# Tuning a nanobody against a Bacteroidota RNA-binding protein

A glutamate stands out among the leucines, methionines and prolines of a mostly helical surface on the target, an RNA-binding protein from Bacteroidota. This tutorial follows a series of nanobody variants modelled against that surface. All structures and binding outcomes here come from computation, and none has been measured in a laboratory.

Target sequence: MSDQYYRFNKDNVRRKTGTISLKEAIDDLLNLYKLRGKYNETYIVAYWEKIMGKPIASRTSKIYVSEGKLFIQIDSAPLRSELLMAKNKIIQLINQEIGEEMIREVIFI

Starting nanobody: QLQLVESGGGLVQAGGSMRLSCAASRNIENYRMGWHRQAPGKQRELVAKINVLIAQYADSVKGRFTISRDNTKNTVYLQMNSLKVEDTAVYYCAAYDYDTSEQYWGQGTQVTVSS

Predicted structure:
């Protein structure tokens, strides 16, 4: 896992010299939040097997995140049907891994 | 090709507890495992099933029975508590292959609950 986003943003934001404007402080916070959000989306996709386990990951043919929604294509129809009944558990496991409520909905495609 | 062998059945008094075990002949990680039961003169019914994420139970056993699995031992368990006379049946271990849609069955173990 790459920490470059957090290391860069954390160090730079906290060490600016002198007085900064309210606008600059707000912009810095928005940029940090945007980078954290993008990092978390990439993390979910990259670490899918760690989060959900090998039996699910090995049968997942497509996965991506868009606007708080997780889109998943499952190649096994019986497994897909079982996961449809467990959407809340999927959301819980992902958000627990991230440490915030980022995913609000799971969509099977 | 997958073989399942149940054990742990026997006679128990109502209100008692019993644990069934199901040993598989190969790795069970990629199977949905379950327990079914069949009382004399009745159709076989699902008792519990477990996949990677969740366990599901028949309404008649919720809160009393717990299914679990140990993939390192290729074994599935059914912990049965607060047993009732109507729980008397032959209990069968089942494995469902998500890739082939094949269902495998053990030979069953008798559970008898006396009042």
């Amino acid at each position: 896992m790459s920490d470059q986003y957090y290391r860069f943003n954390k160090d730079n934001v906290r060490r600016k010299t002198g007085t900064i404007s309210l606008k600059e402080a707000i912009d810095d916070l928005l940029n940090l939040y945007k980078l954290r959000g993008k990092y978390n989306e990439t993390y979910i996709v990259a670490y899918w097997e760690k989060i959900m386990g090998k039996p699910i990951a090995s049968r997942t043919s497509k996965i991506y995140v868009s606007e708080g929604k997780l889109f998943i294509q499952i190649d096994s129809a019986p497994l897909r049907s079982e996961l449809l009944m467990a959407k809340n558990k999927i959301i819980q496991l992902i958000n627990q891994e991230i440490g915030e409520e980022m995913i609000r909905e799971v969509i099977f495609i | 090709q997958l073989q399942l062998v149940e054990s742990g059945g026997g006679l128990v008094q109502a209100g008692g507890s019993m644990r069934l075990s199901c040993a598989a002949s190969r790795n069970i990680e990629n199977y949905r495992m379950g327990w079914h039961r069949q009382a004399p003169g009745k159709q076989r019914e699902l008792v519990a099933k477990i996949n990677v994420l969740i366990a599901q139970y028949a309404d008649s056993v919720k809160g009393r029975f717990t299914i679990s699995r140990d993939n390192t031992k290729n074994t599935v368990y059914l912990q049965m508590n607060s047993l009732k006379v109507e729980d008397t049946a032959v209990y069968y271990c089942a494995a469902y292959d998500y890739d082939t849609s094949e269902q495998y069955w053990g030979q069953g173990t008798q559970v008898t609950v006396s009042s």

Numbering runs sequentially along each chain, with no antibody scheme, which makes that glutamate Glu82. Each round mutates the best nanobody so far, called the reference. CDR1, CDR2 and CDR3 are its binding loops.

## Round 1: E29D/R32K

In CDR1, Glu29 rests against target Pro55 and Arg32 forms a salt bridge with target Glu82. What happens when both change but keep their charges?

Predicted binding is weaker, and no reliable complex emerges. Reach and shape may matter as well as charge, though either mutation could be responsible.

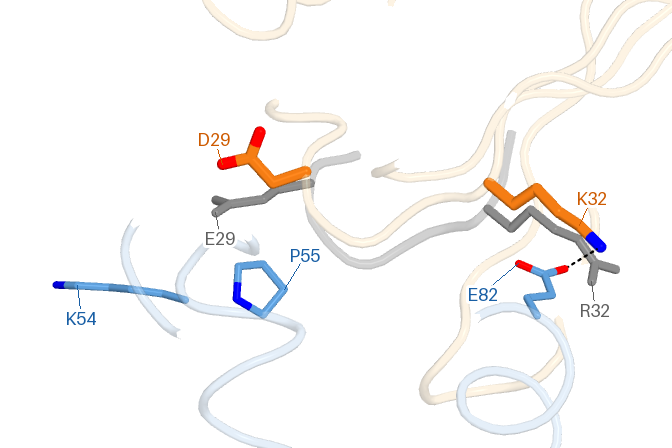
E29D/R32K near target Lys54, Pro55 and Glu82, with old side chains gray, new ones orange and target residues blue. These views use one predicted model apiece and draw its polar contacts as dashes; some don't hold up in repeat predictions, and the text doesn't count them.

## Round 2: Y96N/Y98N

Both CDR3 tyrosines touch target Pro78. Tyr98 also packs against target Leu79 and Glu82, hydrogen-bonds to that glutamate and makes a backbone hydrogen bond with target Ser76. How do two asparagines compare?

They are inferior by the score, and the nanobody's placement becomes uncertain. Small amides probably cannot cover this nonpolar patch as the rings do.

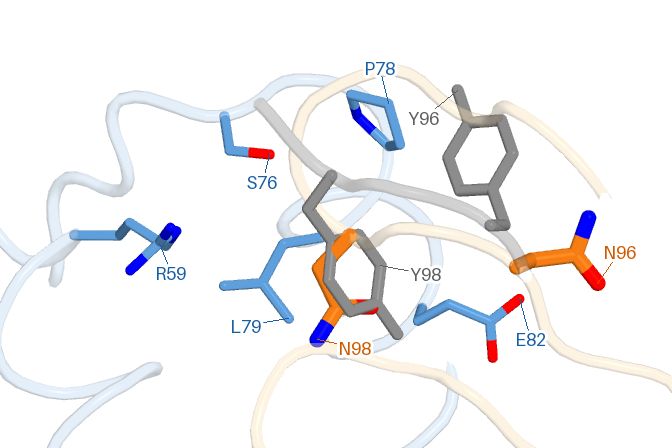
Y96N/Y98N beside target Ser76, Pro78, Leu79 and Glu82.

## Round 3: V52Y/D99W

Val52 in CDR2 touches target Pro55, while Asp99 in CDR3 pairs with target Arg59. What do aromatic rings do here?

They are predicted to weaken binding greatly, leaving no dependable binding arrangement. Tryptophan cannot keep the salt bridge, and either ring may crowd the interface.

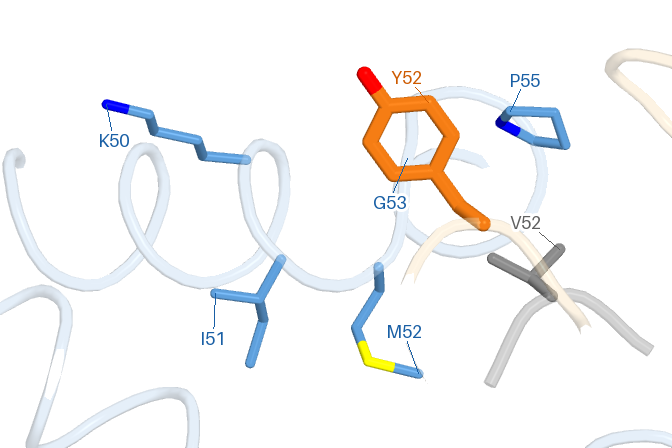
V52Y near target Met52, Gly53 and Pro55.

## Round 4: N30D/S101E

Asn30 in CDR1 only grazes target Pro55 and Arg59, and Ser101 in CDR3 has no consistent partner. What follows from making both acidic?

Predicted binding is stronger, and this variant becomes the reference. Asp30 forms a salt bridge with target Arg59, and Glu101 lies against target Pro78. Either new contact could contribute, since both put a largely idle position to work.

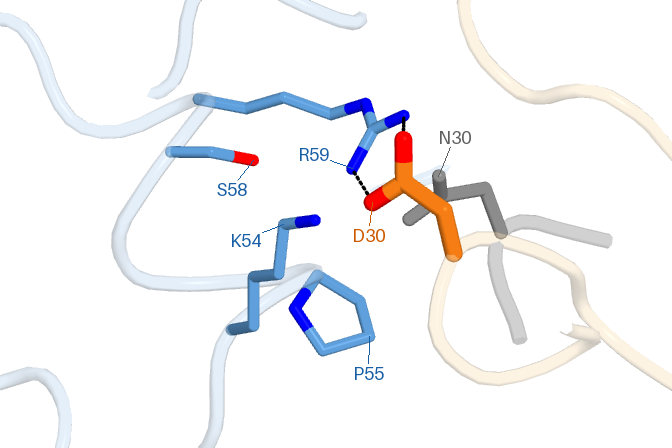
N30D beside target Pro55, Ser58 and Arg59.

## Round 5: E29S/Y96V

Binder Glu29 and Tyr96 lean on target Pro55 and Pro78, respectively. How do smaller side chains fare?

The pair is predicted to be harmful. Val96 still reaches its proline, but Ser29 hardly does. CDR2 gains contacts with target Met85 and Ala86 while losing others with Pro55 and Ile56, and binder Tyr98 stops packing against target Glu82. This suggests a shift into a less favorable fit.

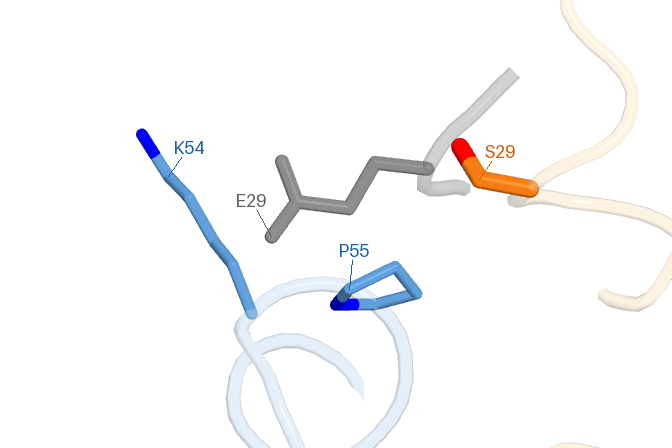
E29S near target Lys54 and Pro55.

## Round 6: E29I/Q56D/Y96V

The same two proline contacts change, along with Gln56 in CDR2, which just brushes target Met85. Where does this combination land?

It is far inferior by the score, with no trustworthy placement. A charge near the methionine may add to the cost of altering both proline contacts, but there are no reliable contacts to confirm this.

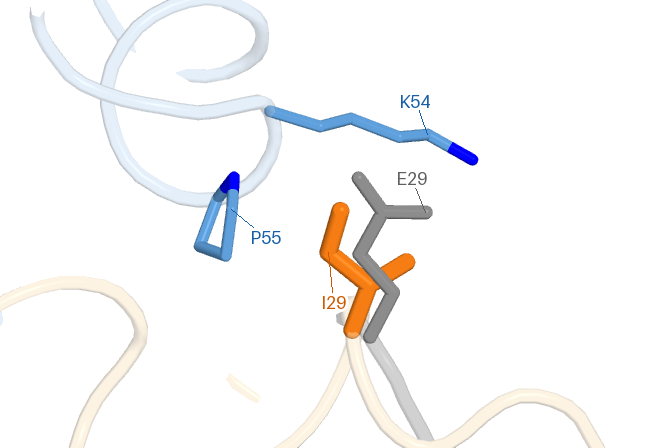
E29I near target Lys54 and Pro55, with the variant overlaid on the reference pose.

## Round 7: L53F/E101D

Leu53 in CDR2 nestles among target Met52, Ile56, Leu83 and Ile90, while binder Glu101 touches target Pro78. What if the first grows and the second shortens?

Predicted binding is weaker. Phe53 meets target Leu93 instead of the original cluster, Asp101 has no steady partner, and the backbone bond to target Ser76 disappears. The ring may fit the hollow poorly, and aspartate may be too short.

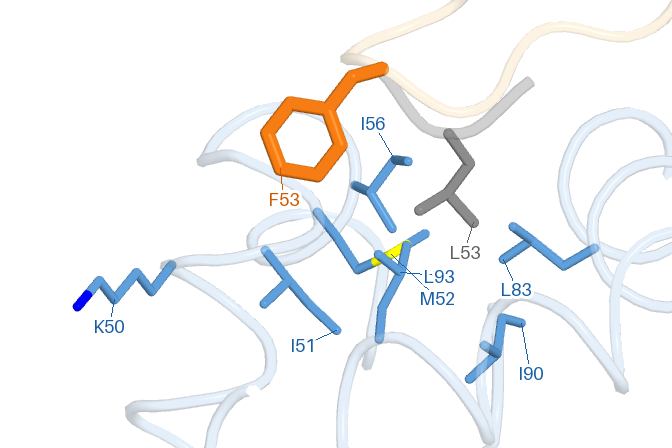
L53F among target Met52, Ile56, Leu83, Ile90 and Leu93.

## Round 8: D30N/Y98L

Binder Asp30 pairs with target Arg59, and binder Tyr98 spans target Arg59, Pro78, Leu79 and Glu82. What is the effect of an amide and a leucine?

Together they are predicted to weaken binding. Asn30 loses the salt bridge. Leu98 keeps the backbone bond to target Ser76 but packs only against Glu82, with no hydroxyl to offer it. Both losses plausibly count.

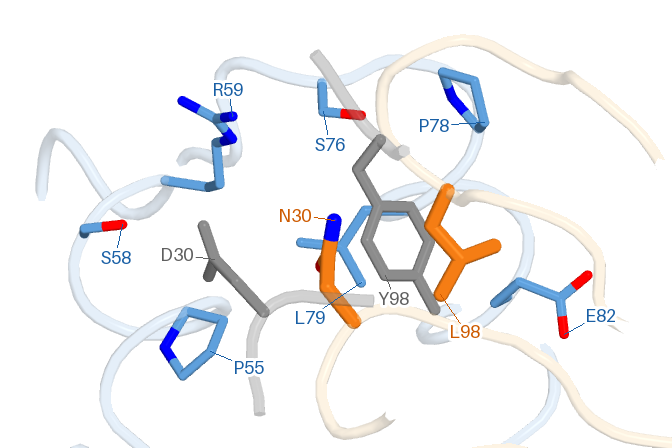
D30N/Y98L near target Arg59, Ser76, Pro78 and Glu82.

## Round 9: R32M/I54L/Y96D

Binder Arg32 pairs with target Glu82, Ile54 in CDR2 touches target Ala86 and Lys89, and binder Tyr96 covers target Pro78. How does changing all three turn out?

The variant is inferior by the score. Leu54 keeps both neighbors, and Met32 touches the glutamate, which now pairs with binder Lys49 but loses its bond to binder Asn51. Neither Asp96 nor Tyr98 packs against target Pro78, so uncovering that proline is one likely cost.

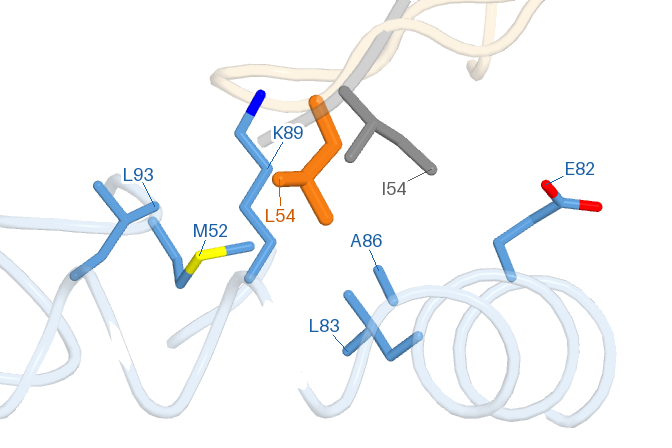
I54L near target Leu83, Ala86 and Lys89.

## Round 10: E29K/L53F/Y96L

Binder Glu29 and Tyr96 sit on the two target prolines, and Leu53 fills the nonpolar hollow by target Met52. What comes of reversing a charge, adding one ring and removing another?

Predicted binding is weaker. Both proline contacts survive, and Phe53 touches target Met52, Leu83, Ala86, Lys89 and Leu93. It again misses target Ile56 and Ile90, but the contacts offer no clear explanation.

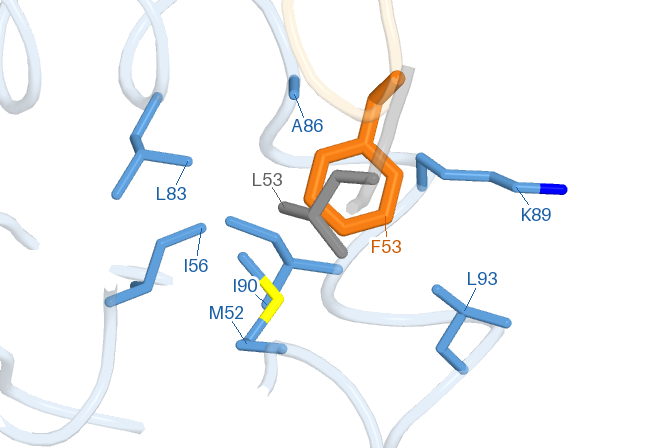
L53F among target Met52, Leu83, Ala86, Lys89 and Leu93.

## Round 11: R32K/I54L

Binder Arg32 bridges to target Glu82, and binder Ile54 lies against target Ala86 and Lys89. How do their close chemical relatives perform?

The pair is predicted to be harmless, with about the same result, so the reference stays. Lys32 keeps the salt bridge, Leu54 only skims its neighbors, and Leu53 slips off target Ile90. The preserved charge pair may be why so little changes.

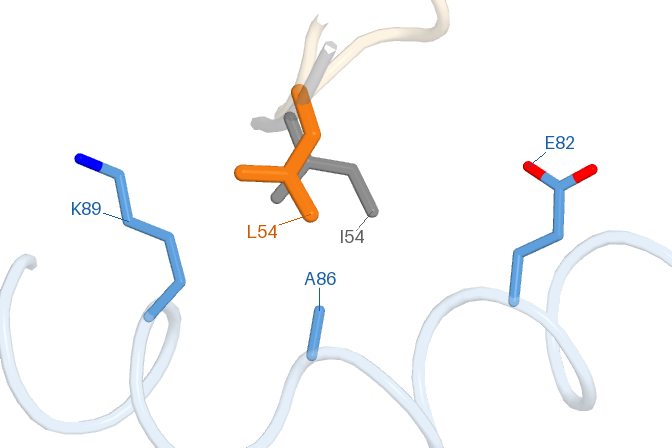
I54L beside target Glu82, Ala86 and Lys89.

## Round 12: I54L/Y96L

Binder Ile54 contacts target Ala86 and Lys89, and binder Tyr96 contacts target Pro78. What if both become leucine?

The variant is superior by the score, and both mutations carry forward. Leu54 touches target Ala86, and Leu96 stays on the proline. No new contact explains the gain, though the fit may be more comfortable. Each mutation has already appeared in an inferior variant, which shows how little a combined result says about its parts.

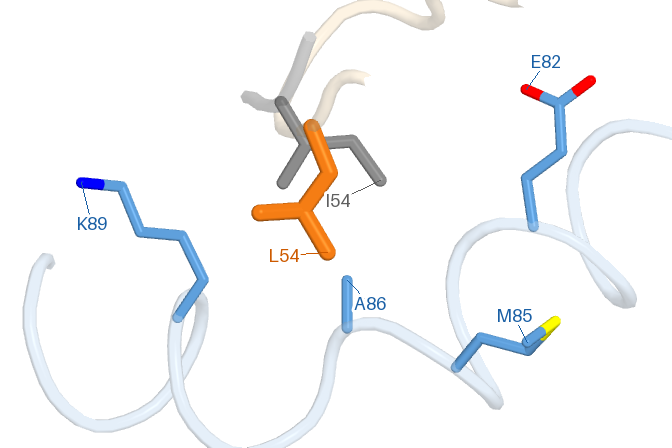
I54L near target Met85, Ala86 and Lys89.

## Round 13: D30E/L53I

Binder Asp30 holds target Arg59, and binder Leu53 reaches target Met52, Ile56, Leu83 and Ile90. What do a longer acid and a differently branched side chain bring?

They are predicted to be harmful. Glu30 retains the salt bridge and touches target Pro55, but Ile53 reaches only target Met52 and Leu93. Branching closer to the backbone probably suits the hollow less well.

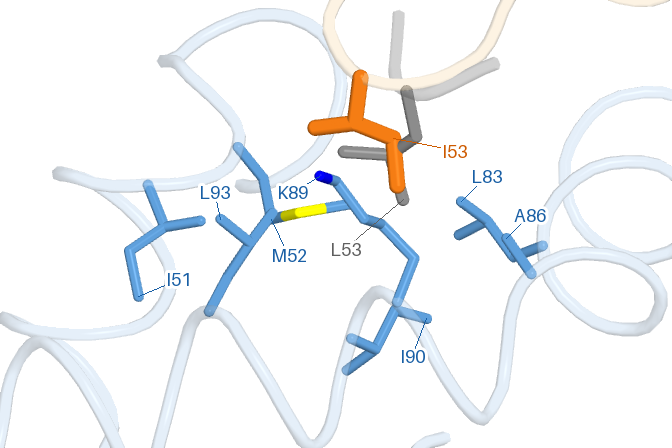
L53I among target Met52, Leu83, Ile90 and Leu93.

## Round 14: E29H/D30N/Y98F

Binder Glu29 now only grazes target Pro55, Asp30 pairs with target Arg59, and the Tyr98 hydroxyl bonds to target Glu82. What happens without the two acids and the hydroxyl?

Predicted binding is much weaker, and the complex cannot be modelled with confidence. Removing polar links to both charged target residues at once is a plausible cause.

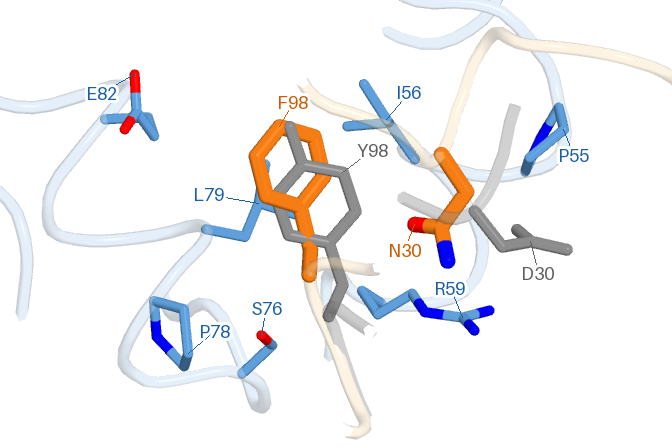
D30N/Y98F near target Arg59, Pro78, Leu79 and Glu82.

## Round 15: R32L/N51G/Q56N

Target Glu82 receives a salt bridge from binder Arg32 and a hydrogen bond from Asn51 in CDR2, while binder Gln56 brushes target Met85. How does replacing these three play out?

It is predicted to strengthen binding, giving a new reference. Leu32 and Gly51 scarcely touch the glutamate, Tyr98 keeps its hydrogen bond there but not its packing, and Asn56 has no steady partner. However, the backbones of binder Val52, Leu53 and Leu54 now all hydrogen-bond to target Glu82. Smaller side chains probably let the carboxylate settle against the loop's amide groups.

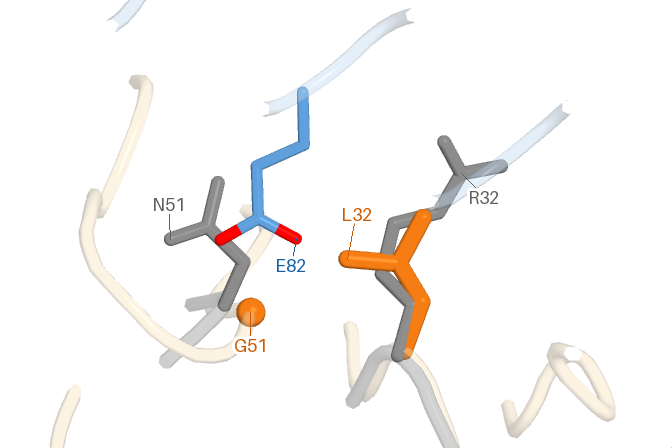
R32L/N51G around target Glu82.

## Round 16: L53A/Y98R

Binder Leu53 touches target Met52, Ile56, Leu83 and Ala86. Binder Tyr98 lies across target Arg59, Pro78 and Leu79 and bonds to Ser76 and Glu82. What do alanine and arginine make of these positions?

The variant is far inferior by the score and has no reliable placement. Alanine likely leaves the hollow empty, and the new positive charge may repel target Arg59.

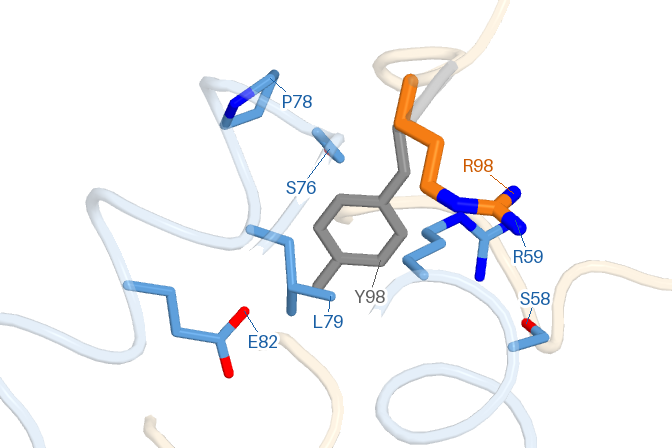
Y98R near target Arg59, Pro78, Leu79 and Glu82, with the variant overlaid on the reference pose.

## Round 17: L32Y/E102P

Binder Leu32 hardly meets target Glu82, and Glu102 in CDR3 has no regular target contact. What changes with tyrosine and proline?

Predicted binding is much weaker. Tyr32 gains a hydrogen bond to the glutamate and Pro102 remains without a partner, so the contacts do not explain the drop. The ring might crowd CDR2, or proline might distort CDR3.

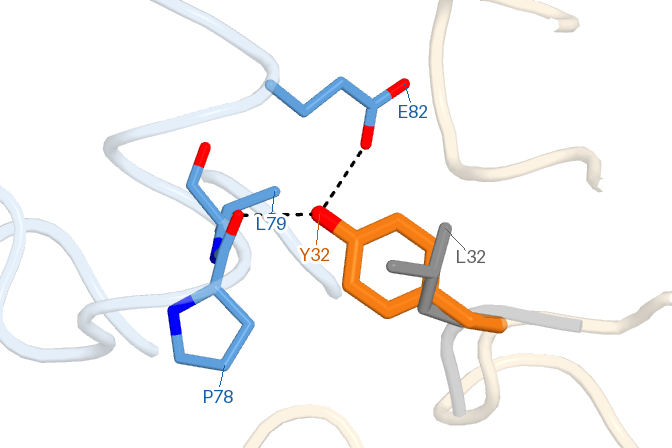
L32Y near target Pro78, Leu79 and Glu82.

## What the target asks of a binder

The best design is the round 15 variant, carrying N30D/R32L/N51G/I54L/Q56N/Y96L/S101E. It is far superior to the start by the score, and its interface is confidently modelled.

Final nanobody: QLQLVESGGGLVQAGGSMRLSCAASRNIEDYLMGWHRQAPGKQRELVAKIGVLLANYADSVKGRFTISRDNTKNTVYLQMNSLKVEDTAVYYCAALDYDTEEQYWGQGTQVTVSS

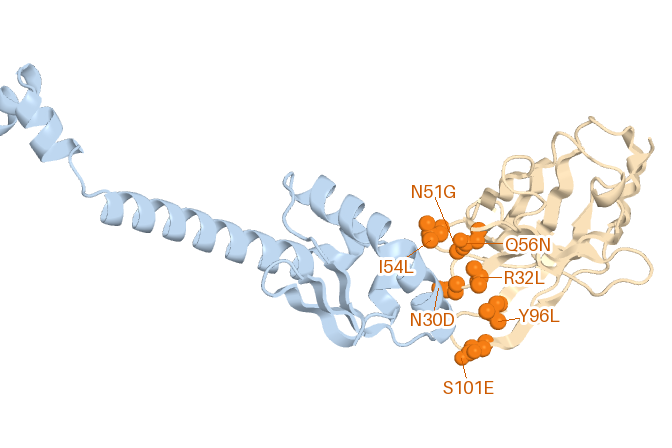
The final complex, with the target pale blue, the binder pale orange and side chains that differ from the start as orange spheres.

The predictions favor surrounding target Glu82 with hydrogen bonds from the backbone of binder residues 52 to 54 and the Tyr98 hydroxyl, with Leu32 and Gly51 apparently leaving room. They also favor two acids, Asp30 and Asp99, facing target Arg59.

On the nonpolar surface, they favor binder Val52 against target Ile56, Leu53 in the hollow by target Met52 and Leu83, and Leu54 over target Met85 and Ala86. Binder Leu96, Tyr98 and Glu101 together cover target Pro78.

Because every round combines mutations, warnings about single positions remain inferences. Still, the predictions argue against replacing binder Leu53 or Tyr98, removing the charge at 30, putting a small polar residue at 96, or introducing large rings at 32, 52 or 99.